Researcher: The target is an ABM domain-containing protein from Acidimicrobiales: MDVSTIAIATFRCSPEGRSALTDFLSGEEGLSVTRAYEGAIRIETLLSNDSDDVILYEEWESVEHHQAYLGWRVETGLADFMSSNGIEFEISYHELSSI

The starting nanobody, numbered sequentially along its chain, is: QVQLVESGGGLVQPGGSLRLSCAASGSINIRLAMGWYRQAPGKQRELVAHIAINGNIHYADSVKGRFTISRDNAKNTVYLQMNSLKPEDTAVYYCNEIYLRLRSIANGIYRLEESWGQGTQVTVSS

Computed backbone of the complex, before any changes:
Amino acid sequence: MDVSTIAIATFRCSPEGRSALTDFLSGEEGLSVTRAYEGAIRIETLLSNDSDDVILYEEWESVEHHQAYLGWRVETGLADFMSSNGIEFEISYHELSSI
Amino acid sequence: QVQLVESGGGLVQPGGSLRLSCAASGSINIRLAMGWYRQAPGKQRELVAHIAINGNIHYADSVKGRFTISRDNAKNTVYLQMNSLKPEDTAVYYCNEIYLRLRSIANGIYRLEESWGQGTQVTVSS
């Protein structure tokens, strides 16, 4: 059985950027679309206690599935959205451990 | 840093054709999308065509059937074949690349970044 991948997506925001982002993520074009995208298994949103960061814990069938999804998002407006709202985006990939 | 170099712009009569090229240089880790935007004087920059990492292609409605985007992965180059050109296609055409760059090798952290070319003028005029 191939192991799924975990993507940790961090959006570094101002307070205003965080508000805009959470509105987007909770809306009709937000995480409901992500959860339905090919290869998505589980998406959780973490709101940082001590910063305005928004962190997504994302389980995908593979890194390639996530990158295809991200490519679609950036070509359909995510890059412009982040630039307009002063949001920086980082990603790292992991596998779950039985520990 | 990624650099994008456009070429192929020029002056052409209505109904004519041009082929734009955009070569990317500089090392990146993951290219998410490449494509073309255009901006006419006094107007907002608008998407013309993008090609995503998985090969999916998107065209603006105004160019569908007339423009074709393609890429050569070995040369890190994207092309825009523009046929049946109209005066309303007159604009500066910009190459765009959206990519992940590895920012911390030790931690495997990628940052999403965007690069733009300096633009190439396309003028469609009789």

Modeller: Every structure and binding outcome here is computed rather than measured.

Researcher: True or false: with H50N/I109N, the nanobody is predicted to bind less well than the starting design.

Modeller: True, far less well. In CDR2, position 50 only grazes target E75 either way. In CDR3, I109 rests against target E90, whereas asparagine just brushes that strand. Losing this packing may be the cost, but the two mutations can't be separated.

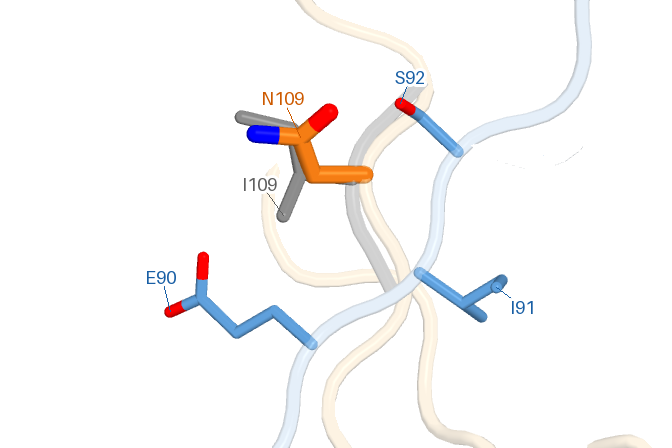
I109N beside target E90, I91 and S92, with the old side chain gray, the new one orange and target residues blue. The close-ups each come from a single predicted structure, whose polar contacts are dashed; a bond that most other predictions lack is treated as absent in the text.

Researcher: How would you characterise the outcome of I98P/R111N, both in CDR3?

Modeller: Predicted binding is greatly impaired. I98 covers the target's helical V74 and A79, while proline keeps only V74. N111 gains a hydrogen bond to the backbone of target F89, but the pose shifts, and binder L112 loses its own backbone bond there and its contact with target M82. Proline's rigidity may be distorting the loop.

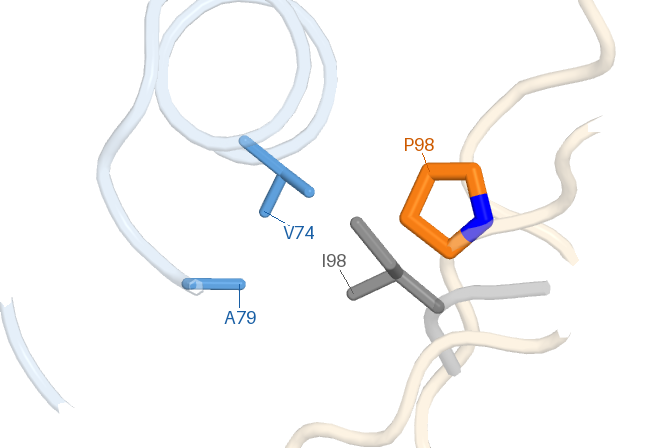
I98P beside target V74 and A79.

Researcher: After I98Y/L112F, how well does it bind?

Modeller: Probably better than before, so this becomes the baseline. Y98 still covers target V74 and A79. F112 keeps leucine's contacts with target M82 and F89, backbone bond included, and also reaches V74 and A79. The rings plausibly fill this hydrophobic patch more fully. Binder E114 also no longer sits near the like-charged target D80.

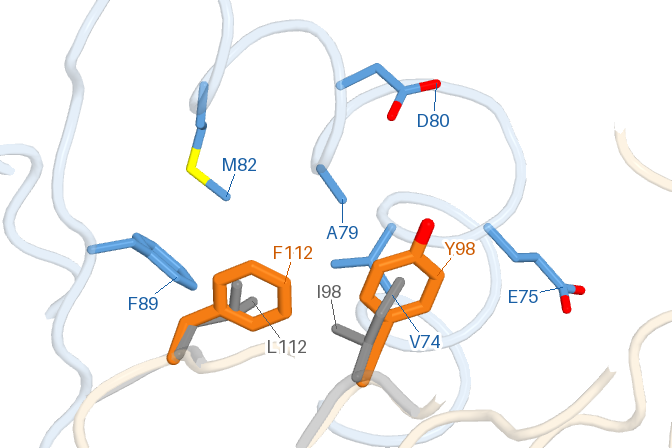
I98Y/L112F with target V74, A79, M82 and F89.

Researcher: Does Y98N/F112E reduce the predicted affinity?

Modeller: Yes, sharply, and no reliable pose emerges. Both rings give way to smaller polar groups, one of them charged, which presumably suit the hydrophobic patch poorly.

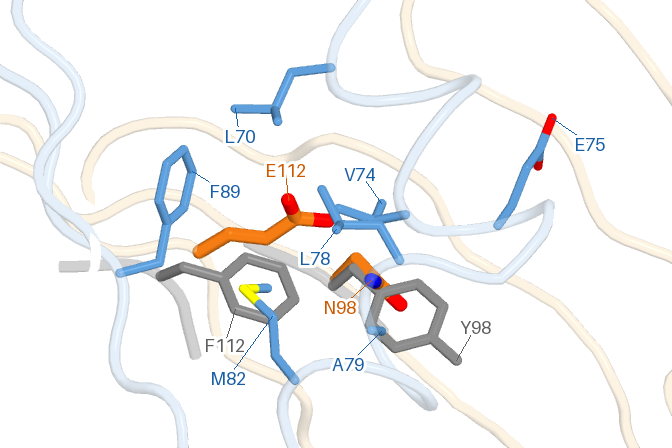
Y98N/F112E laid onto the baseline pose, near target V74, A79, M82 and F89.

Researcher: True or false: L100I, in CDR3, weakens predicted binding.

Modeller: True, and by a lot. Leucine sits against target L70, while isoleucine loses it and only skims target Q67, I91 and Y93. New contacts elsewhere, including binder Y37 with target D80, don't compensate. The two side chains are equally large, so branching nearer the backbone seems to spoil the fit.

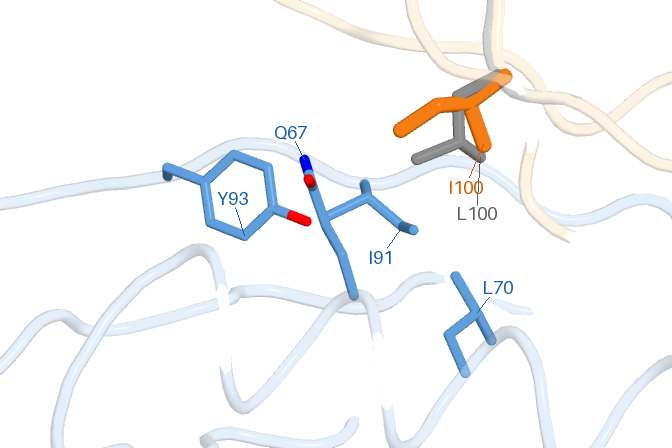
L100I among target Q67, L70, I91 and Y93.

Researcher: What is the outcome of Y110A?

Modeller: Severely impaired binding is predicted, with no dependable pose. Y110, in CDR3, pairs its backbone with target I91 and lays its ring against target Y93. Alanine could in principle make the same backbone bond, which suggests the ring matters.

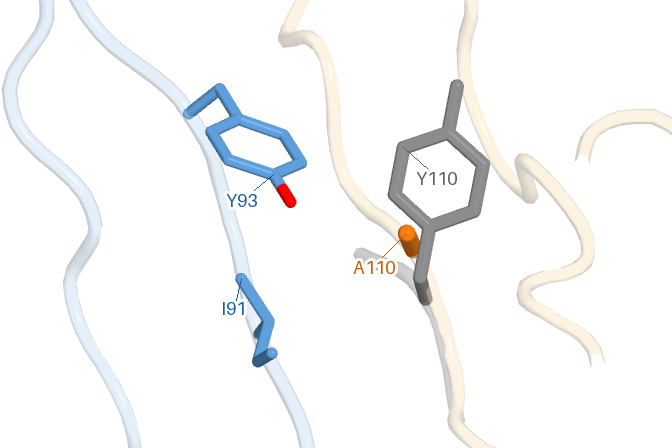
Y110A beside target I91 and Y93.

Researcher: How well does it bind after F112R?

Modeller: Probably far less well, and again the binder can't be placed with confidence. Phenylalanine nestles among target V74, A79, M82 and F89. Arginine would bring a charge into that nonpolar space, where shedding its water is likely costly.

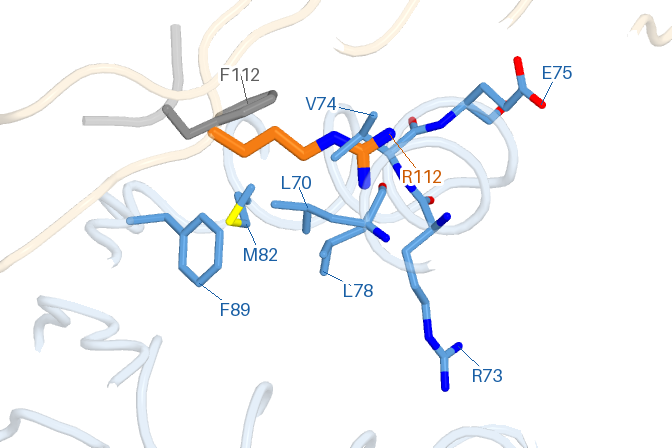
F112R laid onto the baseline pose, near target V74, M82 and F89.

Researcher: Does S104N/F112Y lower affinity?

Modeller: No, predicted affinity stays about the same, and we keep the baseline. Position 104, in CDR3, has no lasting target contact either way. Y112 loses target A79 but retains V74, M82, F89 and the backbone bond, so an added hydroxyl appears tolerable while the ring remains.

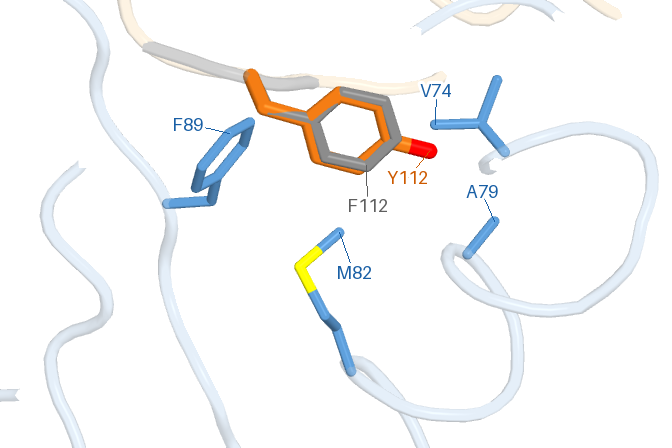
F112Y with target V74, A79, M82 and F89.

Researcher: True or false: with I53L/Y110K, it no longer matches the baseline's predicted binding.

Modeller: True, it binds less well in the model. In CDR2, L53 meets target Q67 as isoleucine does. K110 keeps the backbone bond to target I91 but loses Y93. That is the likelier cause, though I53L may contribute.

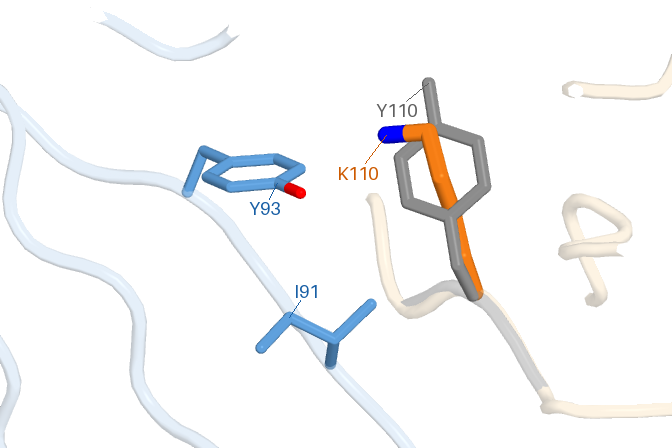
Y110K beside target I91 and Y93.

Researcher: How would you describe the effect of Y110I?

Modeller: A large loss in predicted binding. Isoleucine preserves both the backbone bond to target I91 and contact with Y93, so its own contacts don't explain the drop. Binder L100 does trade target L70 for I91. Perhaps the flat ring helps seat the whole loop.

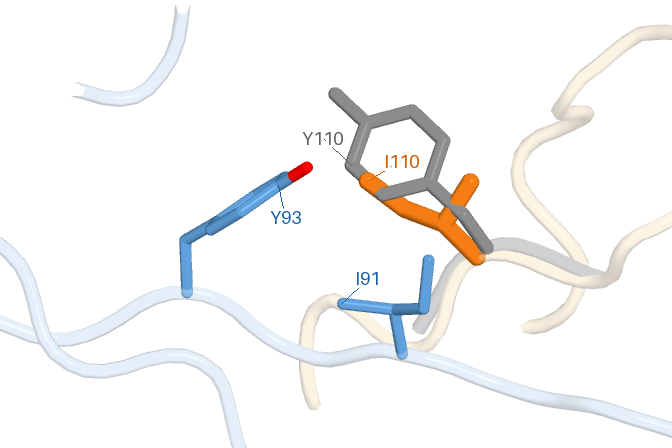
Y110I beside target I91 and Y93.

Researcher: After Y98E/R111Q, how does it fare?

Modeller: It probably binds much less well. E98 keeps target V74 but loses A79, and brings a negative charge toward the acidic target E75 and D80. Q111 exchanges arginine's salt bridge with target E88 for a hydrogen bond to the F89 backbone. Either could hurt, and binder L100 also leaves target L70.

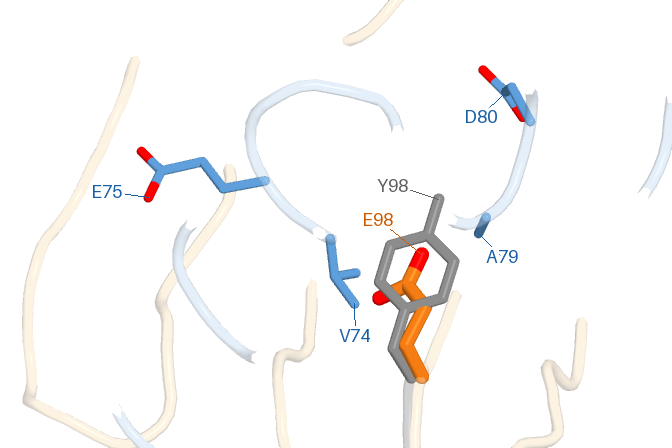
Y98E near target V74, E75, A79 and D80.

Researcher: Does Y98H reduce affinity?

Modeller: Yes, it is predicted to. Histidine still touches target V74 and A79, but binder I53 loses target Q67 and binder L100 loses L70, despite some gains elsewhere. A smaller, more polar ring may seat the binder differently.

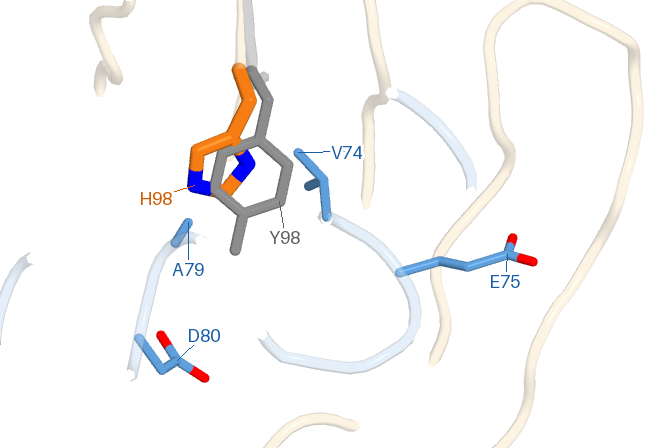
Y98H near target V74, E75, A79 and D80.

Researcher: True or false: Y98F weakens predicted binding.

Modeller: False, it is expected to bind about as well, and the baseline keeps Y98. Phenylalanine covers the same target V74 and A79, so the large hydrophobic ring seems to count more than the hydroxyl.

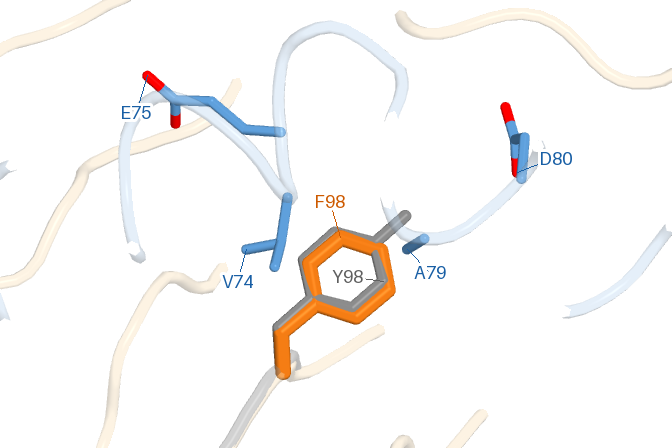
Y98F near target V74, E75, A79 and D80.

Researcher: Characterise the outcome of I30V/A52L.

Modeller: Predicted binding improves, and both mutations join the baseline. In CDR1, V30 keeps isoleucine's contact with target Q67. In CDR2, A52 scarcely reaches target E75, whereas leucine lies along the helix at G71, W72 and E75. Binder H58 also gains a hydrogen bond to E75. The added coverage is a plausible explanation, though neither mutation is isolated.

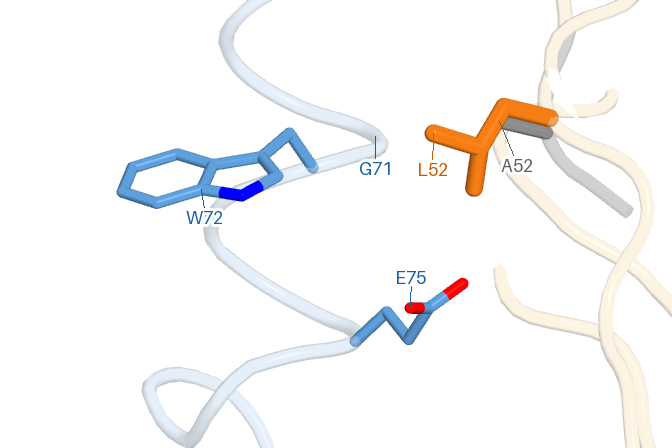
A52L against target G71, W72 and E75.

Researcher: How well does it bind after L52K/H58M?

Modeller: Probably far less well, with no trustworthy pose. Lysine might seem a partner for target E75, but it replaces the leucine lying along the helix, and methionine can't reproduce H58's hydrogen bond to E75. Either loss could be responsible.

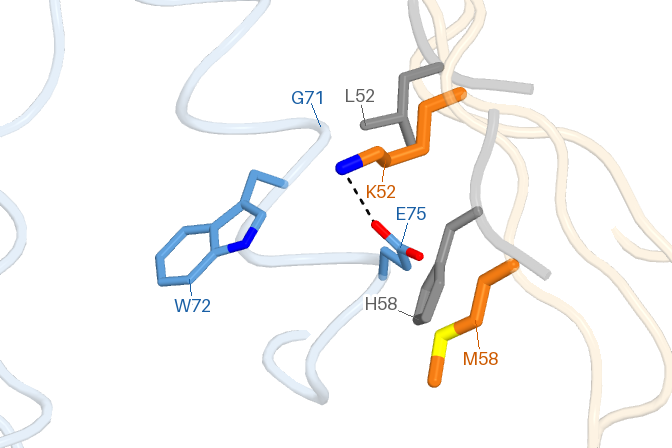
L52K/H58M near target G71, W72 and E75.

Researcher: Does A33V, in CDR1, reduce affinity?

Modeller: No, it raises predicted affinity and becomes the baseline. Alanine hardly reaches target G71, while valine presses against both G71 and V74. Glycine has no side chain, so valine likely fills the hollow it leaves on the helix. The gain comes even though binder L32 loses target Q67 and binder L52 loses W72.

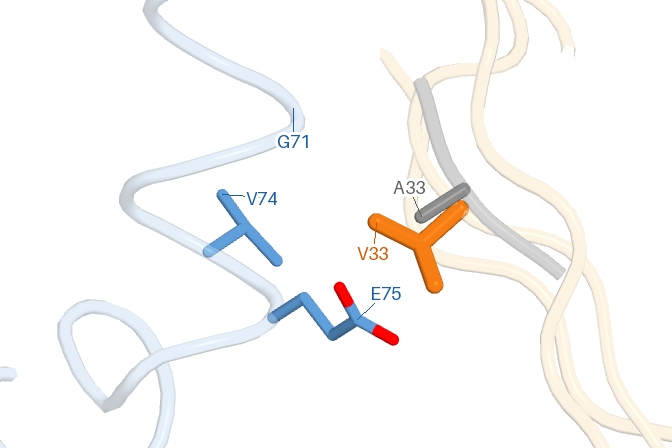
A33V beside target G71, V74 and E75.

Researcher: Which design is best overall?

Modeller: The one carrying I30V/A33V/A52L/I98Y/L112F, which has a confidently modelled interface and is predicted to bind far better than the start: QVQLVESGGGLVQPGGSLRLSCAASGSINVRLVMGWYRQAPGKQRELVAHILINGNIHYADSVKGRFTISRDNAKNTVYLQMNSLKPEDTAVYYCNEYYLRLRSIANGIYRFEESWGQGTQVTVSS

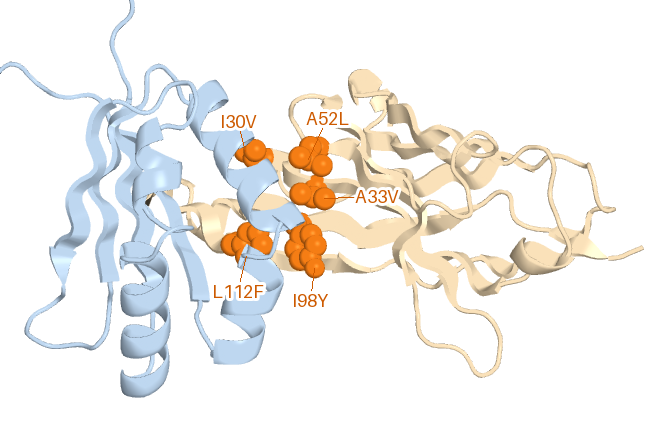
The final complex, with the target pale blue, the binder pale orange and the mutated side chains as orange spheres.

Researcher: So what does this target want from a binder?

Modeller: The predictions favor hydrophobic coverage of its helices, combined with backbone pairing to its strand at F89 and I91. Large aromatic rings, tyrosine or phenylalanine, suit binder positions 98 and 112, over the target's V74, A79, M82 and F89 patch. Binder 110 does best as tyrosine against target Y93, and binder 100 as leucine against target L70. Around target G71, the favored design has aliphatic side chains, valine at binder 33 and leucine at 52, with binder H50 hydrogen-bonding to target E75.

The predictions argue against charged or small polar groups at binder 98 and 112, and against alanine, lysine or isoleucine at 110. Even a conservative swap can be costly, as isoleucine at 100 shows, so shape appears to matter alongside hydrophobicity.